Nanobody variants against a Sphingomonas DUF6894 domain-containing protein

The starting design was a 115-residue nanobody that sat across the strands and a helix of a DUF6894 domain-containing protein from Sphingomonas. All structures and binding effects described here were predicted by computation, not measured in experiments.

Target sequence: MPAYRFRLCTPDHVSHLSEQRELPDLRQAMIAAHGVARRVLRRHRLSTPLHGTLDIEDEAQQPVARILLTDLARQIS

Starting nanobody: QLQLVESGGGLVQAGGSMRLSCAASRNIDFLLLGWHRQAPGKQRELVAKILIVYADYADSVKGRFTISRDNTKNTVYLQMNSLKVEDTAVYYCAASDLLDDADYWGQGTQVTVSS

Residues are numbered sequentially along each chain, not by an antibody scheme. In the binder's CDR1, Phe30 lay among the target's Phe6, Leu8, Leu17, Val36 and Leu54. CDR2 reached target residues that included Thr10, His44 and Leu46. In CDR3, Leu98 and Leu99 hydrogen-bonded through their backbones to target Arg39, while the binder's Asp101 formed salt bridges with target Arg42 and Arg43. This design was the first reference, the running best against which each mutant was compared. All swaps were in the binder.

1. Swapping aspartate 29 to lysine and aspartate 101 to leucine was predicted to weaken binding greatly. Asp29 had contacted target His16, and Asp101 the helix arginines, but the mutant could not be placed reliably. Removing two acids near a basic surface was a plausible cause, though neither swap was isolated.

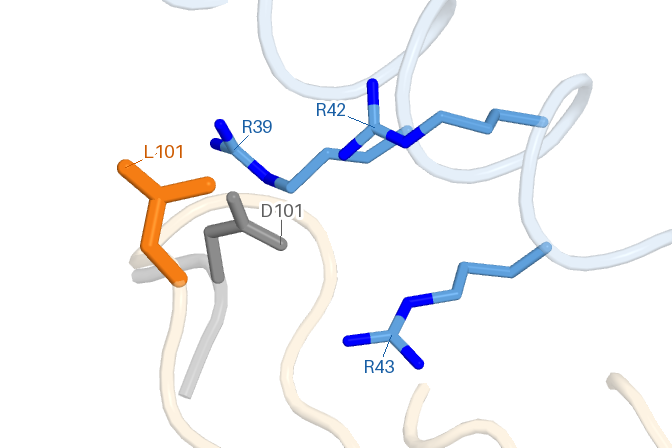
Aspartate 101 to leucine, overlaid on the earlier pose, with the old side chain gray, the new one orange, and target Arg39, Arg42 and Arg43 blue. Each close-up shows one of several predicted models, with close polar atoms joined by dashes; some don't hold up in repeat predictions, and the text doesn't count them.

2. Tyrosine 54 to valine with leucine 99 to phenylalanine ranked better and became the reference. Position 54 traded target Thr10, His44, Leu50 and His51 for Leu46. Leu99 had rested on target Ser18, whereas Phe99 reached target Phe6, Glu19, Arg21, Ala32 and Val36 and kept the backbone hydrogen bond. The ring probably filled the space between strands and helix more fully, but either swap could have contributed.

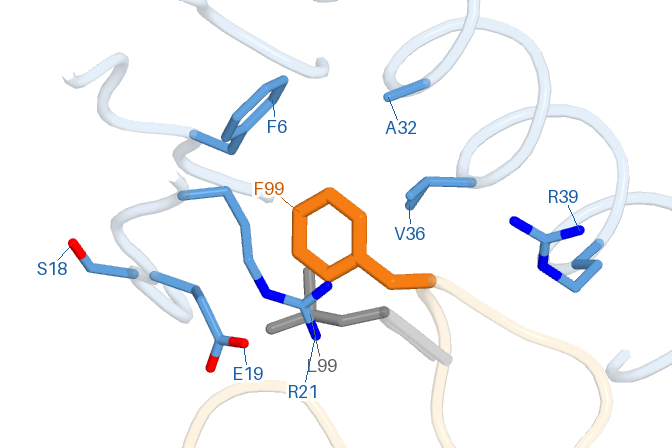
Leucine 99 to phenylalanine among target Phe6, Arg21, Ala32 and Val36.

3. Aspartate 29 to glycine with phenylalanine 99 to leucine ranked worse. Gly29 made a backbone hydrogen bond to target His16, but Leu99 fell short of target Glu19, Arg21 and Ala32. This fitted a preference for the ring, although the glycine may have shared the blame.

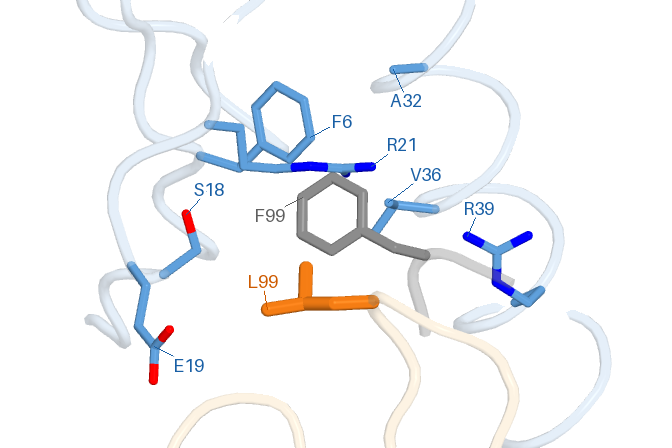
Phenylalanine 99 to leucine near target Phe6, Ser18, Ala32 and Val36.

4. Leucine 32 to phenylalanine was predicted to boost binding, and the swap was carried forward. The side chain's contact moved from target His44 to Arg43, whose flat, charged end could suit an aromatic ring. Elsewhere, binder Arg26 gained a salt bridge with target Glu19, while also approaching the like charge of target Arg21.

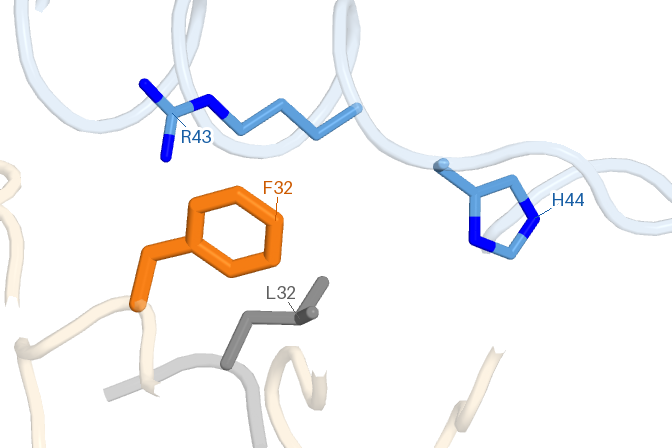
Leucine 32 to phenylalanine beside target Arg43 and His44.

5. Leucine 98 to glutamine was far inferior by the score. The backbone hydrogen bond to target Arg39 survived, but the packing against that residue did not. Binder Asp101 also lost its salt bridge to the same arginine, and binder Phe99 left target Ala32. A nonpolar side chain here seemed to help seat the surrounding loop.

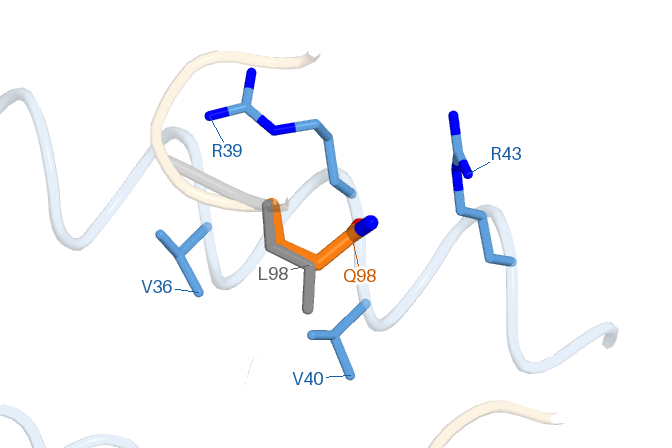
Leucine 98 to glutamine with target Val36, Arg39, Val40 and Arg43.

6. Phenylalanine 32 to tryptophan was predicted to diminish binding. Both rings lay against target Arg43 and no contact was lost, so the contacts did not explain the decline.

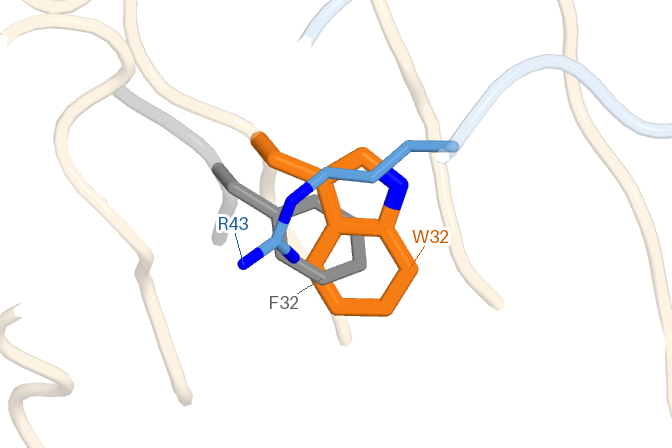
Phenylalanine 32 to tryptophan beside target Arg43.

7. The mutant with phenylalanine 30 to histidine ranked far worse. Phe30 had occupied a largely nonpolar patch formed by target Phe6, Leu8, Leu17, Val36 and Leu54, and with histidine no dependable binding mode emerged. The smaller, more polar ring was probably a poor match for those neighbors.

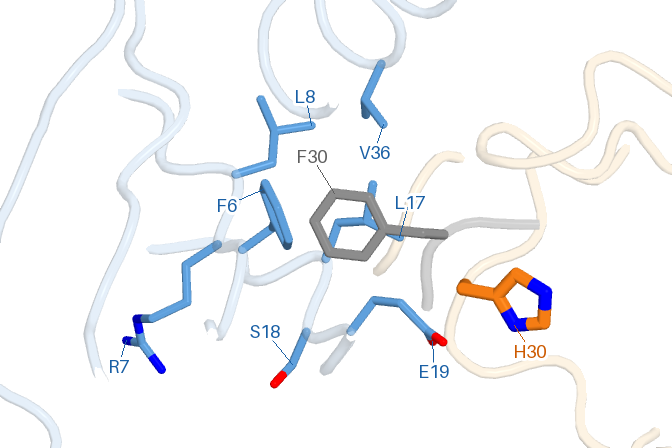
Phenylalanine 30 to histidine among target Phe6, Leu8, Leu17 and Val36.

8. Asparagine 27 to tyrosine was inferior by the score. Asn27 had only grazed target Ser18 and Glu19, and tyrosine merely brushed the latter. Binder Asp29 meanwhile lost contact with target Leu17, suggesting that the added bulk disturbed CDR1 for little return.

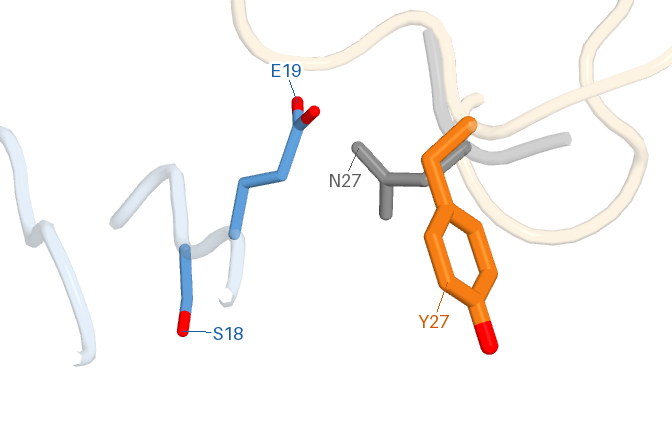
Asparagine 27 to tyrosine near target Ser18 and Glu19.

9. Together, leucine 98 to phenylalanine and aspartate 101 to tyrosine were predicted to diminish binding sharply. Both original residues had leaned on target Arg39, and Asp101 had paired with its charge and that of target Arg43. The mutant's placement was uncertain, and crowding, the missing charge or both may have been responsible.

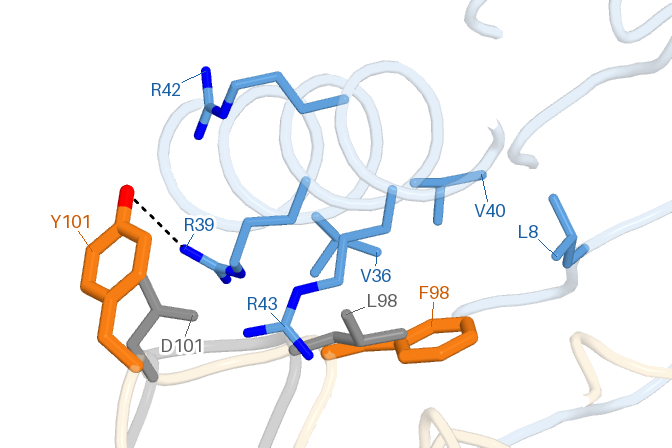
Leucine 98 to phenylalanine and aspartate 101 to tyrosine near target Val36, Arg39, Arg42 and Arg43.

10. Phenylalanine 99 to arginine ranked far worse and gave no trustworthy pose. The ring had touched nonpolar target Phe6, Ala32 and Val36, with target Arg21 and Arg39 alongside. A positive charge was probably unwelcome on both counts.

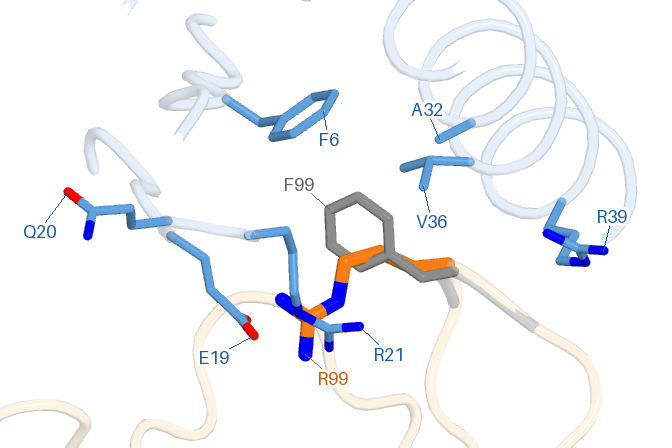
Phenylalanine 99 to arginine, overlaid on the earlier pose, with target Phe6, Arg21, Val36 and Arg39.

11. Changing phenylalanine 99 to methionine was predicted to weaken binding. Methionine kept target Phe6, Arg21 and Val36 but missed Ala32. The pose shifted, and binder Arg26 lost its salt bridge to target Glu19. A flexible chain apparently filled this site less well than the rigid ring.

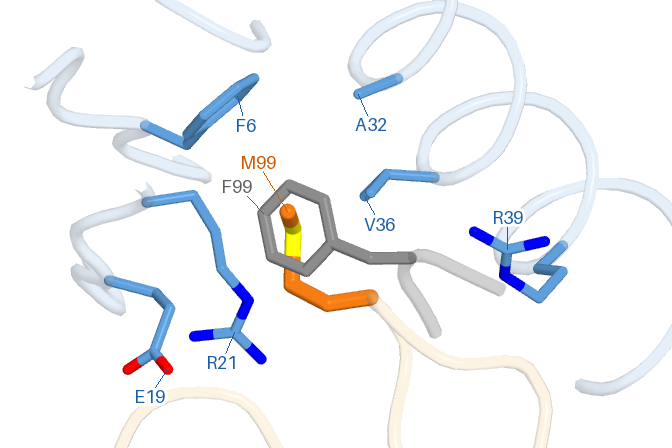
Phenylalanine 99 to methionine among target Phe6, Arg21, Ala32 and Val36.

12. Isoleucine 52 to leucine with valine 54 to tyrosine ranked worse. Leu52 added target Thr10, Ser15 and His16, and Tyr54 exchanged target Leu46 for His44 and Leu50. However, binder Arg26 and Asp29 lost their holds on target Glu19 and Leu17, so wider CDR2 contact may have come at CDR1's expense.

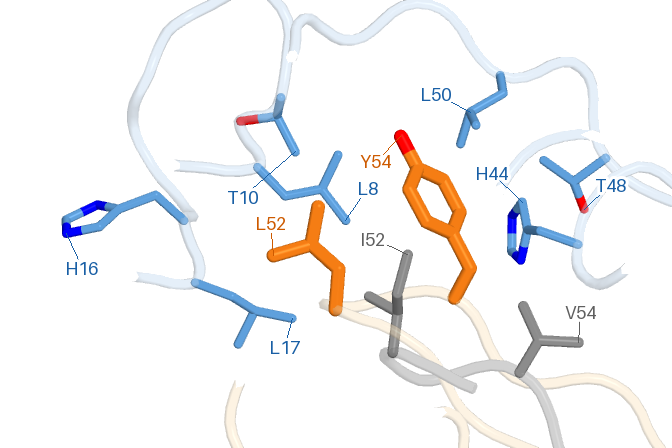
Isoleucine 52 to leucine and valine 54 to tyrosine with target Leu8, Thr10, His16, His44 and Leu50.

13. Phenylalanine 32 to aspartate with alanine 102 to arginine was predicted to strengthen binding, and this mutant became the reference. Asp32 stayed against target Arg43 and added a salt bridge, while binder Ser96 and Leu98 also engaged that arginine. Arg102 made no lasting contact with the target. The new charge pair was the likelier explanation, but the swaps were not tested apart.

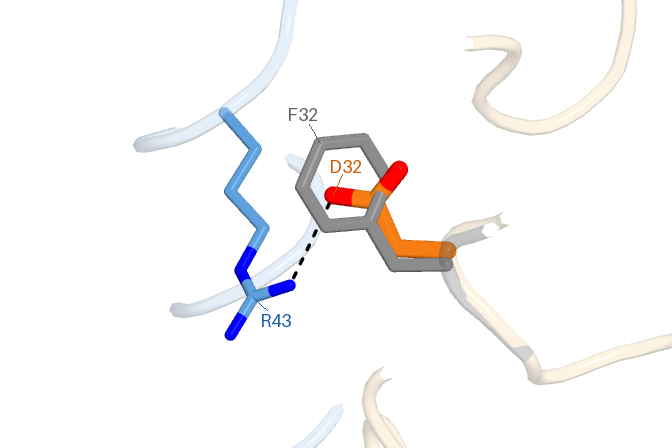
Phenylalanine 32 to aspartate beside target Arg43.

14. Leucine 51 to tyrosine left the ranking essentially unchanged, so the reference stood. Tyrosine kept target Arg43 and gave up Val40, suggesting room for a larger side chain but no advantage in one.

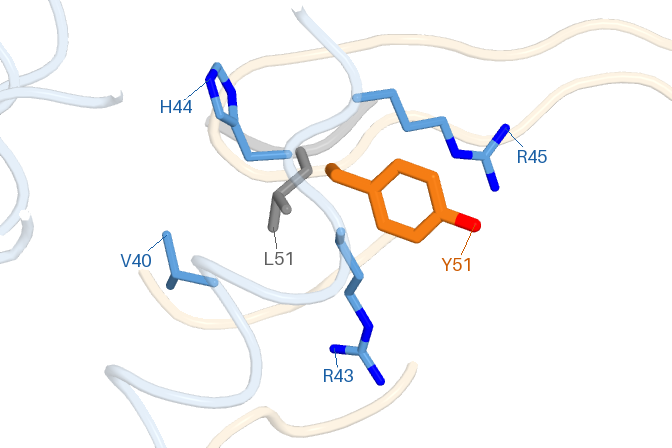
Leucine 51 to tyrosine near target Val40, Arg43, His44 and Arg45.

15. Leucine 98 to isoleucine with aspartate 101 to threonine was far inferior by the score. Ile98 still touched the helix but lacked the backbone hydrogen bond to target Arg39. Thr101 lost the salt bridges to target Arg39, Arg42 and Arg43 and found no stable replacement. Either loss could have been costly.

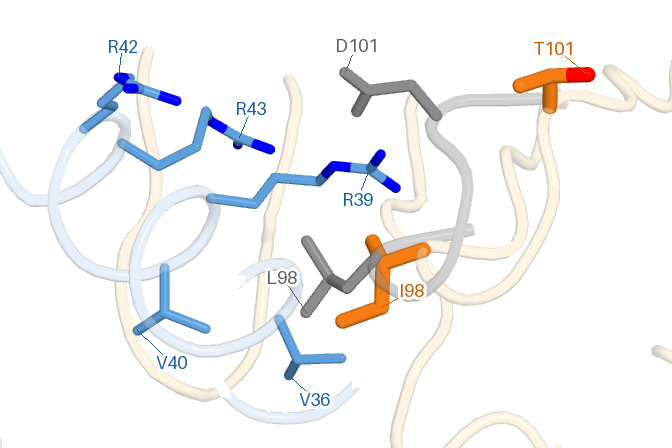
Leucine 98 to isoleucine and aspartate 101 to threonine with target Val36, Arg39, Arg42 and Arg43.

16. Phenylalanine 99 to tyrosine was predicted to weaken binding greatly. The ring kept target Phe6, Arg21 and Val36 but lost Ala32, and binder Asn27, Val53 and Ser96 each lost a contact. The added hydroxyl may have fitted poorly in a snug, mostly nonpolar site.

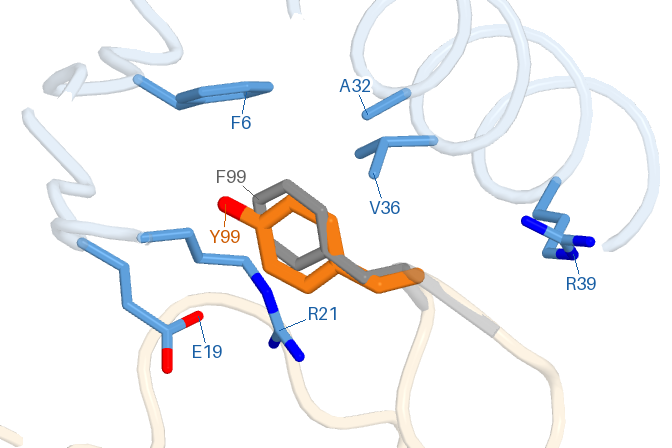
Phenylalanine 99 to tyrosine among target Phe6, Arg21, Ala32 and Val36.

17. Phenylalanine 30 to leucine with leucine 98 to tryptophan ranked far worse, and the complex could not be modelled with confidence. Both original residues had touched target Val36. Shrinking one and enlarging the other may have spoiled the fit around it, though their shares could not be separated.

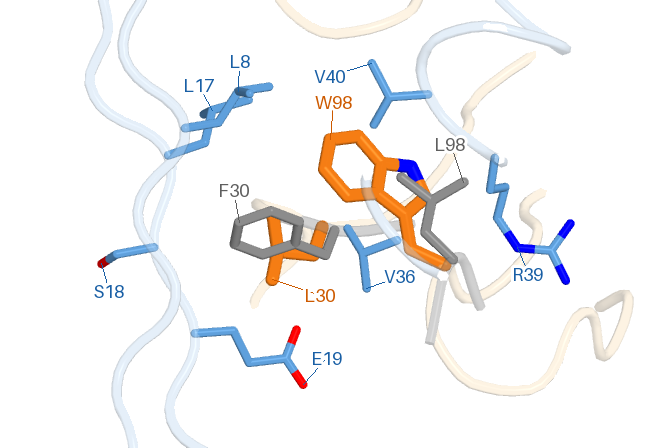
Phenylalanine 30 to leucine and leucine 98 to tryptophan near target Leu8, Leu17, Val36 and Arg39.

18. Asparagine 27 to histidine with leucine 51 to serine was predicted to diminish binding. In this reference, Asn27 hydrogen-bonded to the backbone of target Ser18, which histidine did not. Leu51 had lain against target Val40 and Arg43, whereas serine scarcely reached the arginine. Both losses may have mattered.

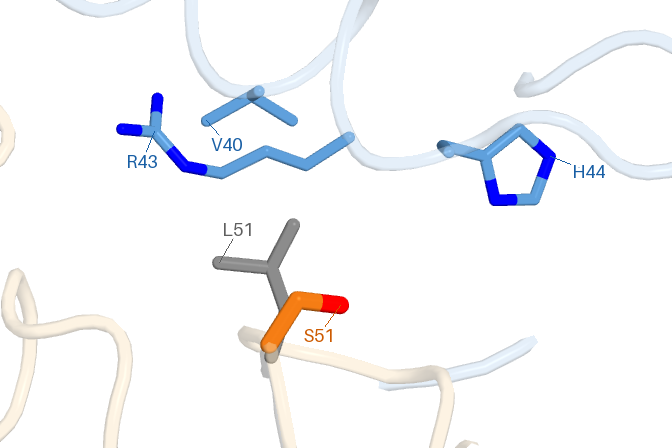
Leucine 51 to serine near target Val40, Arg43 and His44.

19. Asparagine 27 to glycine with leucine 51 to isoleucine ranked worse. Glycine lost the hydrogen bond to target Ser18, and Ile51 kept target Arg43 but not Val40. Since Tyr51 had shed that same contact without penalty, suspicion fell more on the glycine, without proof.

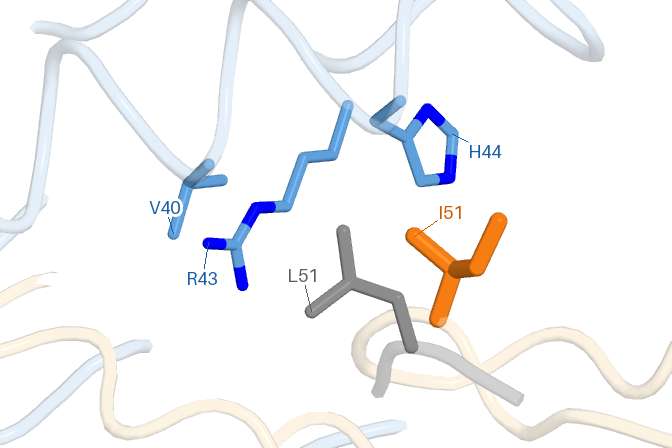
Leucine 51 to isoleucine near target Val40, Arg43 and His44.

The best design overall was mutant 13, which differed from the start by Asp32, Val54, Phe99 and Arg102. It ranked far better than the starting nanobody, and its interface was predicted with moderate confidence.

Final nanobody: QLQLVESGGGLVQAGGSMRLSCAASRNIDFLDLGWHRQAPGKQRELVAKILIVVADYADSVKGRFTISRDNTKNTVYLQMNSLKVEDTAVYYCAASDLFDDRDYWGQGTQVTVSS

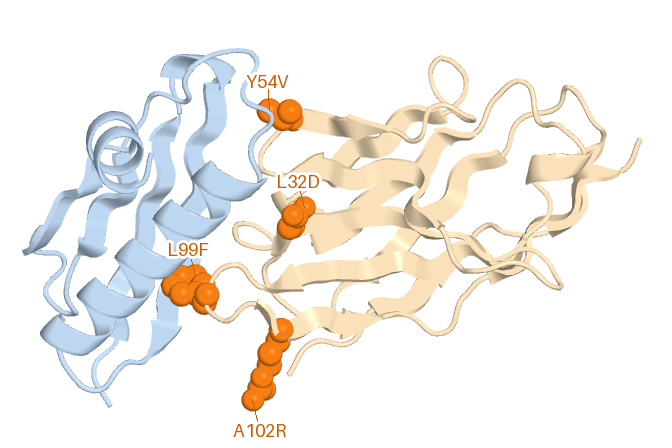
The final complex, with the target pale blue, the binder pale orange and the side chains that differ from the start as orange spheres.

The predictions favored two phenylalanines, at binder positions 30 and 99, on the nonpolar surface around target Phe6 and Val36. They also favored leucine at binder position 98, with the backbones of 98 and 99 hydrogen-bonded to target Arg39. The target's helix arginines appeared to suit aspartates at binder positions 32 and 101, although that evidence came from paired swaps. At the binder's edges, asparagine was preferred at 27, while 51 accepted leucine or tyrosine. The predictions argued against more polar side chains at 30, 98 and 99, even a single added hydroxyl at 99. They also disfavored a non-aromatic substitute at 99, tryptophan at 32, and every mutant that removed the acid at 101.